Designing a minibinder against an ACT domain-containing protein from Stella

How can a small protein grip both an exposed strand edge, which offers backbone hydrogen bonds, and the neighboring helix, whose greasy patches lie among charged residues? That is the problem posed by this site on an ACT domain-containing protein from Stella.

Target sequence: MQRPDSQRFDSQHLTAHRSETVSAARLPTACFSLNGRSSPGLMPRVLELFAKRDLVPSAFVARTQGADGDELSIDVQMEGMDRDLADYVARCMRQIVGVEVVLVSEKRFGVTA

Starting binder, 63 residues: MSKRELMKKLIKRVERLFIEAMKELGIKITPPKYRDDSGKPLLELTVERGPDGRLTLTVRKLQ

Structure prediction before any mutation:
Amino acid sequence: MQRPDSQRFDSQHLTAHRSETVSAARLPTACFSLNGRSSPGLMPRVLELFAKRDLVPSAFVARTQGADGDELSIDVQMEGMDRDLADYVARCMRQIVGVEVVLVSEKRFGVTA
Amino acid sequence: MSKRELMKKLIKRVERLFIEAMKELGIKITPPKYRDDSGKPLLELTVERGPDGRLTLTVRKLQ
Repeated sequence: MQRPDSQRFDSQHLTAHRSETVSAARLPTACFSLNGRSSPGLMPRVLELFAKRDLVPSAFVARTQGADGDELSIDVQMEGMDRDLADYVARCMRQIVGVEVVLVSEKRFGVTA
Repeated sequence: MSKRELMKKLIKRVERLFIEAMKELGIKITPPKYRDDSGKPLLELTVERGPDGRLTLTVRKLQ
């Protein structure tokens, strides 16, 4: 009677008690900053680079810029994307018609295993 | 819903909302959140026109 044997029946409870420390916070976040001509097709083409890889950006922010609003600034964050993939995606972004500048960098959250 | 299906829906909506916002007059568009099969919200899409007339479209991954 010393222990509740019902824990064997609830393996999900055992897993839940094992605090999950593996998280996306330990992986780098790829950060893309691009500028290009404002057009309705620019954002879809950028997003498709992630969609075809079954990736959902962690953040995507687009802003119109320029005196006539004819430029578009897009910032994308993708958690858990390694540097080689991020560089490849940035190269793909530079091939999109209307894109003029693409910068790629890496952001870390300061928690490391 | 698969991540690819989610992204396809998002891409179509982004294009349409941007076109609508570019034609509009300082409108704030309140998009529905994208949800998984259990109804949990996954993505939030917003389009706003700021006081300077510039449009900002934001897609944010939700918990």

The binder lays helix 1 against the target's helix and pairs strand 3 with the target's strand. Every structure and binding outcome here is computed, not measured. Each variant is compared with the parent sequence, meaning the best design so far, and all mutations are in the binder.

1. Q: Is Arg4→Met an upgrade? A: Yes, a large predicted upgrade. In helix 1, Arg4 forms a salt bridge with target Asp54 and a hydrogen bond to the backbone of target Lys52. Met4 instead rests against Lys52 and bonds to Asp54 through its own backbone, while binder Phe18 gains contact with target Pro40. A neutral residue may sit more comfortably beside the positive lysine. Met4 enters the parent sequence.

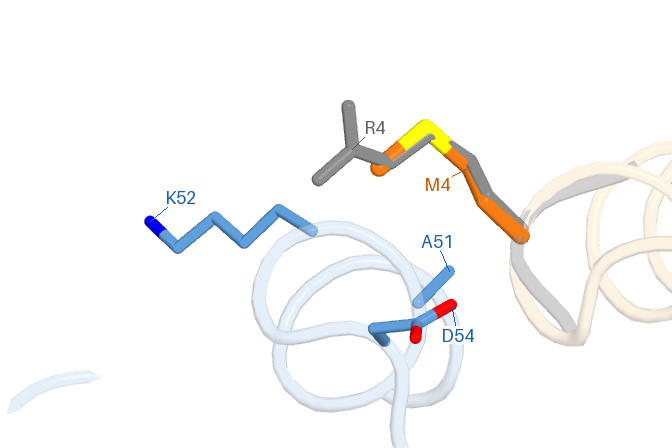
Arg4→Met near target Ala51, Lys52 and Asp54, with the old side chain gray, the new one orange and target residues blue. Here and below, any dashes link polar atoms that lie close in one sampled model; the text counts only contacts that most of the models share.

2. Q: Should Phe18→Tyr with Gly53→Ala go into the affinity-maturation round? A: Yes; the pair is predicted to boost binding. Phe18, in helix 1, touches target Pro40, Met43, Thr64 and Leu72. Tyr18 keeps the first two, adds Ser39 and hydrogen-bonds to Ser38. Position 53, in strand 3, only grazes target Thr64 either way. The hydroxyl plausibly suits this serine-bearing loop, though its effect is not isolated. Both mutations are kept.

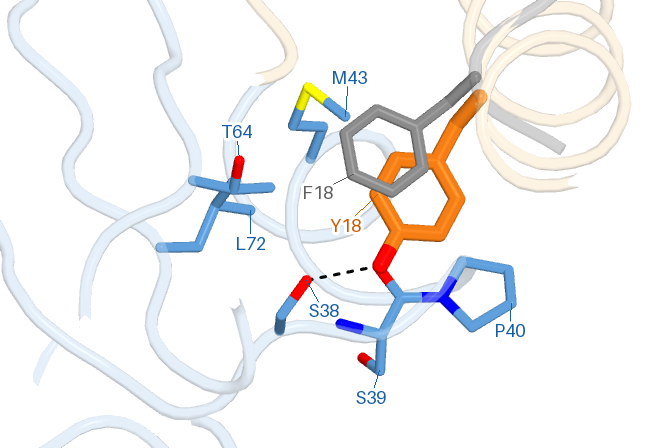
Phe18→Tyr with target Ser38, Ser39, Pro40, Met43, Thr64 and Leu72.

3. Q: Do Tyr18→His, Leu57→Asn and Lys61→Phe damage binding? A: They do; predicted binding suffers badly. No reliable complex emerges. In the parent sequence, Tyr18 bonds to target Ser38, Leu57 covers target Met43 and Phe60, and Lys61 pairs with target Ser58. Putting polar asparagine on a greasy patch may be costly, but any of the three could be responsible.

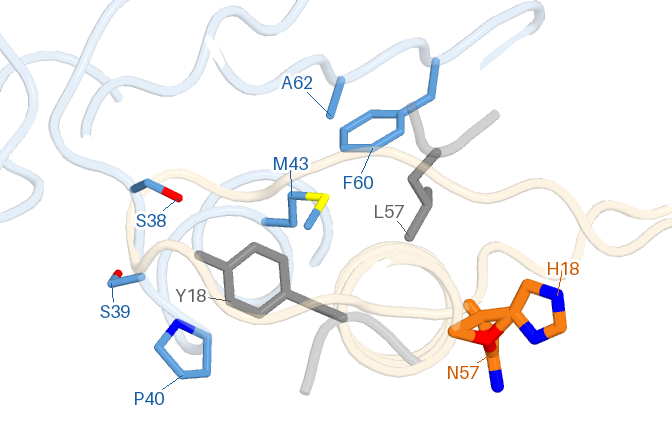
Tyr18→His and Leu57→Asn overlaid on the parent's pose, near target Ser38, Pro40, Met43 and Phe60.

4. Q: What happens to binding if we go with Met7→Leu? A: It is predicted to get much weaker. Met7 reaches from helix 1 to target Leu47, Ala51, Val56 and Pro57, whereas the leucine variant has no dependable placement. Both residues are hydrophobic, so this pocket probably needs methionine's slender, flexible shape too.

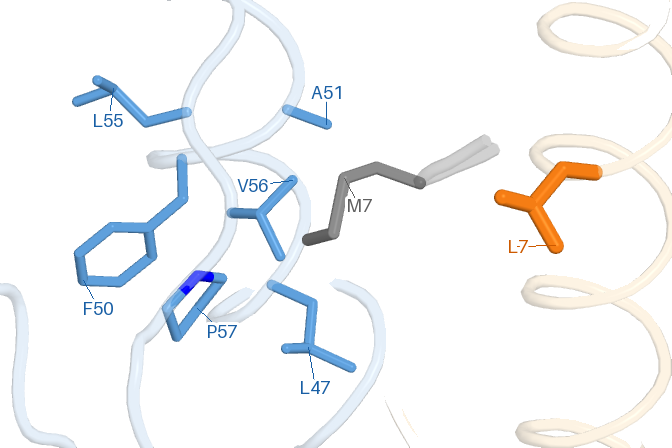
Met7→Leu overlaid on the parent's pose, near target Leu47, Ala51, Val56 and Pro57.

5. Q: Is Tyr18→Trp with Val59→Ile an upgrade? A: No, more of a sidegrade in the prediction. Trp18 gives up target Ser38 and Ser39 for Thr64 and Leu72. Ile59, in strand 3, keeps valine's contacts with target Phe60 and adds Leu47. Binder Glu15 and Leu55 stop resting on target Pro40 and Thr64, respectively. Gains and losses may cancel, and the parent sequence stays.

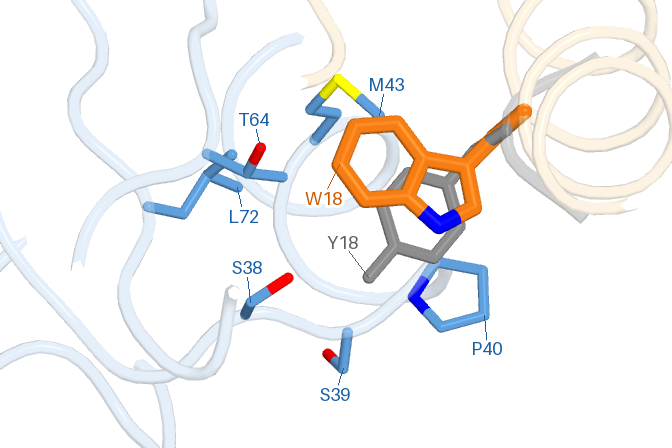
Tyr18→Trp with target Ser38, Ser39, Pro40, Met43, Thr64 and Leu72.

6. Q: Should Ile11→Tyr, Leu55→Phe and Thr58→Val go forward? A: No; they are expected to undermine binding severely. Ile11 in helix 1 normally sits on target Pro44, Leu47 and Glu48. In strand 3, Leu55 pairs with target Thr64, and Thr58 brushes target Phe60 and Val61. The variant yields no trustworthy pose, perhaps because two added rings crowd the interface.

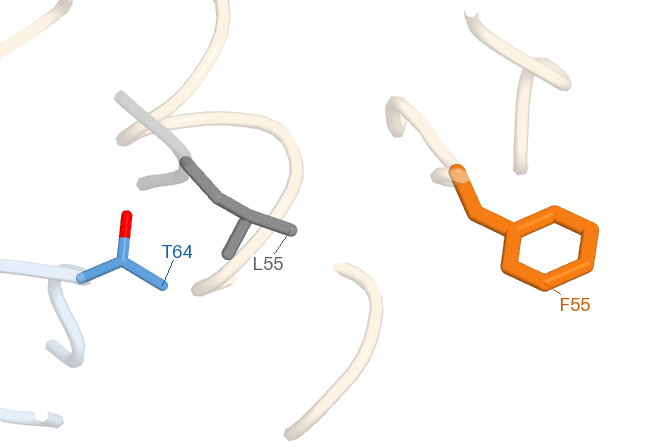
Leu55→Phe overlaid on the parent's pose, beside target Thr64.

7. Q: Do Met4→Asn, Ala53→Gly and Val59→Ile damage binding? A: They don't; predicted binding improves. Asn4 trades contact with target Lys52 for a hydrogen bond to the backbone of Ala51, keeping the link to Asp54. Ile59 again extends to target Leu47, and the restored Gly53 still only skims Thr64. The new bond and fuller hydrophobic packing could both help, but credit cannot be divided. All three join the parent sequence.

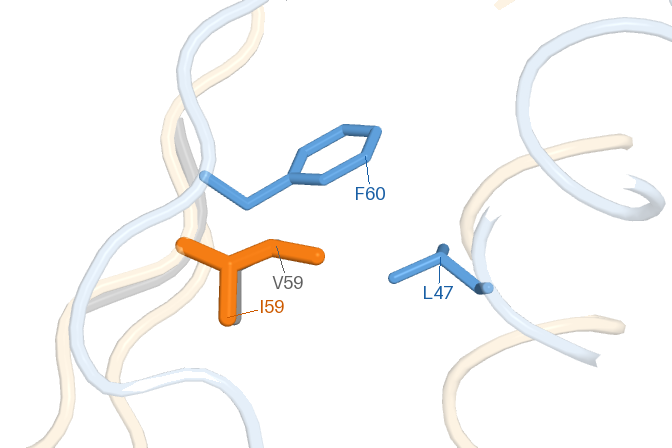
Val59→Ile with target Leu47 and Phe60.

8. Q: What happens to binding with Tyr18→Asn, Thr56→Asn and Lys61→Tyr? A: Predicted binding falls sharply. Tyr18 now bonds to target Ser38 and the Ser39 backbone, Thr56 leans on target Arg63, and Lys61 lies against target Val56 and Ser58. The variant cannot be placed with confidence. Asparagine may be too short to replace the tyrosine, though the strand mutations could matter as much.

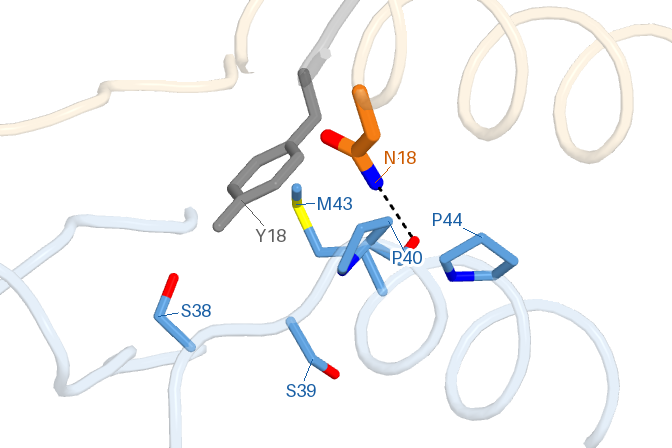
Tyr18→Asn near target Ser38, Ser39, Pro40, Met43 and Pro44.

9. Q: Is Glu15→Leu an upgrade? A: No, a large predicted downgrade. Both residues reach from helix 1 to target Pro40 and Pro44, but with leucine, binder Ile19 loses touch with Pro40. The helix may shift a little, yet the contacts do not explain so large a drop.

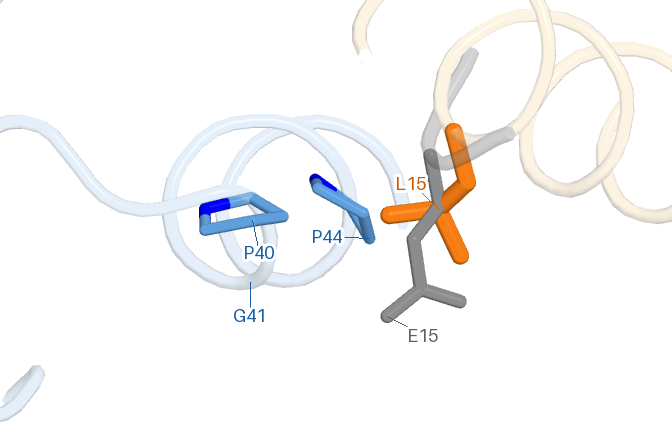
Glu15→Leu with target Pro40, Gly41 and Pro44.

10. Q: Should Met7→Glu, Tyr18→Trp and Ile59→Met go into affinity maturation? A: No; they look very harmful to predicted binding. With no credible pose, Met7's pocket, Tyr18's loop bonds and Ile59's hold on target Leu47 and Phe60 are all in doubt. Trp18 was tolerated in variant 5, so a charge in the greasy pocket is a likelier cause, with Met59 also possible.

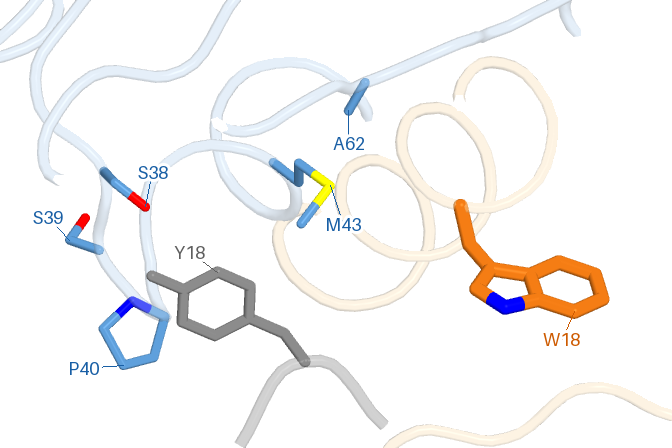
Tyr18→Trp overlaid on the parent's pose, near target Ser38, Ser39, Pro40 and Met43.

11. Q: Does Met7→Lys damage binding? A: It does; modelled binding suffers greatly. Methionine's fit among target Leu47, Ala51, Val56 and Pro57 gives way to an uncertain pose. Lysine is also long and unbranched, but charged. Taken with the leucine result, this suggests that the pocket needs both the shape and the nonpolar character of methionine.

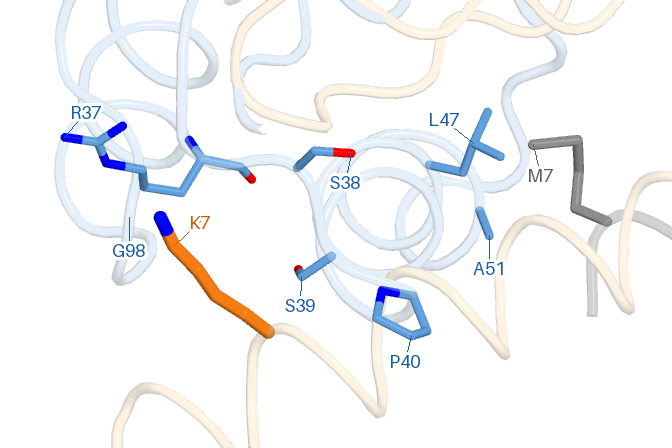
Met7→Lys overlaid on the parent's pose, with target residues including Pro40, Leu47 and Ala51.

12. Q: What happens to binding if we go with Ile19→Met and Leu55→Trp? A: It is expected to weaken greatly. Trp55 keeps leucine's bonds to target Thr64 and adds Met43, Ala62 and Leu72. Binder Arg54 moves from near target Arg63 to touch Thr64 and bond to the Gly66 and Ala67 backbones. However, Met19 loses isoleucine's contact with target Pro40, and binder Glu15 lets go of it too. The bulky ring may pry helix 1 away, though neither mutation is tested alone.

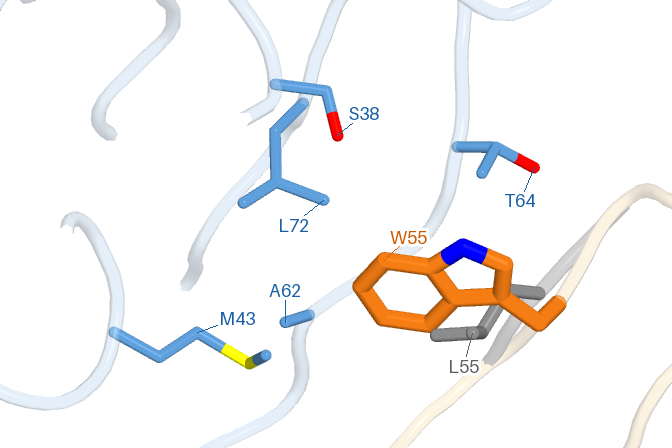
Leu55→Trp with target Ser38, Met43, Ala62, Thr64 and Leu72.

13. Q: Is Thr56→Tyr an upgrade? A: No, a steep computed downgrade. Thr56 rests on target Arg63, while Tyr56 finds no lasting partner, and binder Arg54 also leaves Arg63's vicinity. Threonine's small, branched side chain favors strand geometry and probably helps seat this stretch.

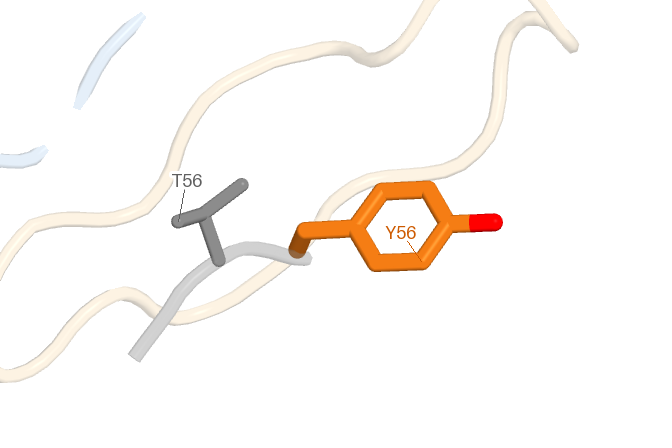
Thr56→Tyr, with the old binder overlaid on the new pose and no target residue close enough to draw.

14. Q: Should Met7→Glu, Ile11→Val and Thr58→Val go forward? A: No; they are predicted to undermine binding heavily. No convincing complex forms. Met7 and Ile11 normally flank target Leu47, while Thr58 makes only glancing contact. Charging one of that pair and shortening the other probably spoils the hydrophobic patch, though the effects are not separated.

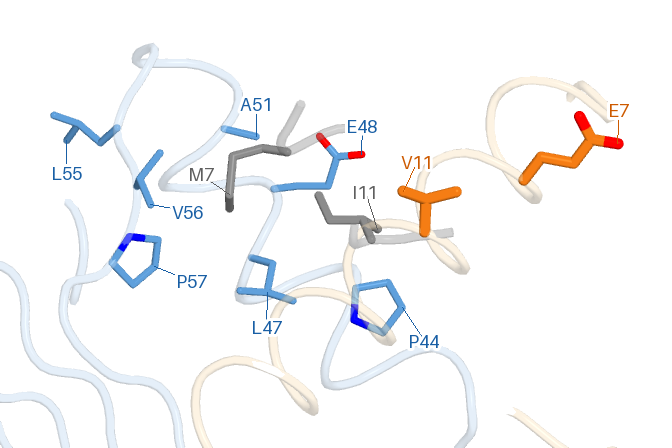
Met7→Glu and Ile11→Val overlaid on the parent's pose, near target Pro44, Leu47, Ala51 and Val56.

15. Q: Does Arg54→Ser damage binding? A: It does; predicted binding suffers. Arg54, in strand 3, lies near the like-charged target Arg63, whereas Ser54 merely brushes target Thr64. Removing a repulsion would normally help, so the contacts leave this result unexplained.

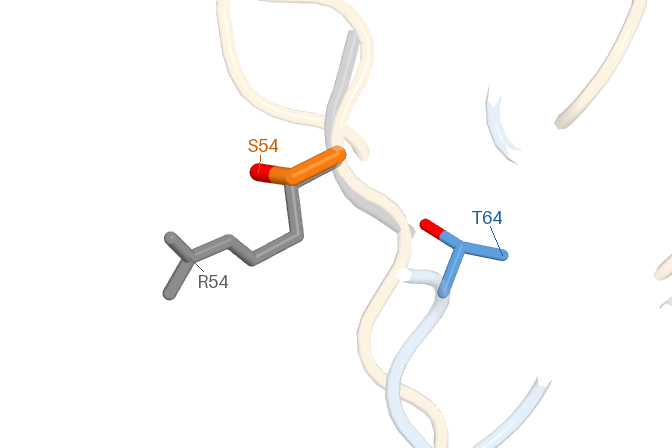
Arg54→Ser beside target Thr64.

16. Q: What happens to binding with Leu43→Ile and Ile59→Arg? A: It gets far weaker in the prediction. Leu43, in strand 2, ordinarily covers target Val56, and Ile59 covers target Leu47 and Phe60. The variant has no reliable pose. Burying arginine against those nonpolar residues is the likelier problem, but Ile43 may contribute.

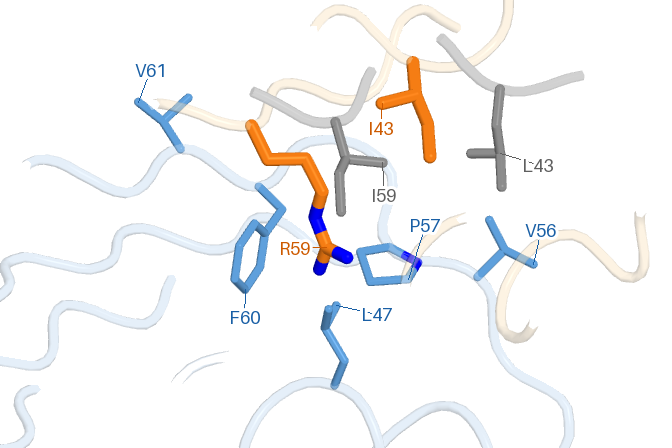
Leu43→Ile and Ile59→Arg overlaid on the parent's pose, near target Leu47, Val56 and Phe60.

The best design overall is variant 7, which carries Arg4→Asn, Phe18→Tyr and Val59→Ile relative to the start. Its interface is modelled with confidence, and it is predicted to bind far better than the starting binder.

Final sequence: MSKNELMKKLIKRVERLYIEAMKELGIKITPPKYRDDSGKPLLELTVERGPDGRLTLTIRKLQ

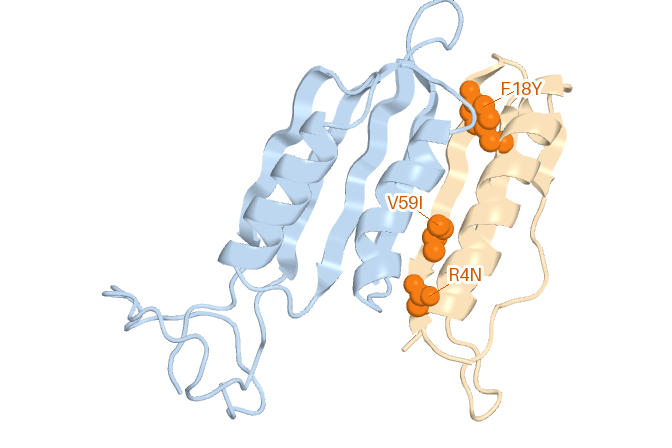
The final complex, with the target pale blue, the binder pale orange and side chains that differ from the start as orange spheres.

What does this target want? The predictions favor a nonpolar center, with binder Met7, Ile11, Val14, Leu43, Leu57 and Ile59 covering target Met43, Leu47, Val56 and Phe60. Methionine at 7 is the clearest requirement. Beside this center, binder positions 55, 57, 59 and 61 pair their backbones with target Thr64, Ala62, Phe60 and Ser58.

At the edges, the predictions favor a neutral residue at binder position 4 and a large aromatic at 18, with tyrosine able to bond to the target's serine loop. They also favor keeping binder Glu15 and Ile19 against target Pro40, and leaving Arg54 and Thr56 beside target Arg63. They disfavor leucine or lysine at 7, leucine at 15, serine at 54 and tyrosine at 56. Arginine at 59, asparagine at 57 and rings at 11 or 55 also look risky, although these appear only alongside other mutations.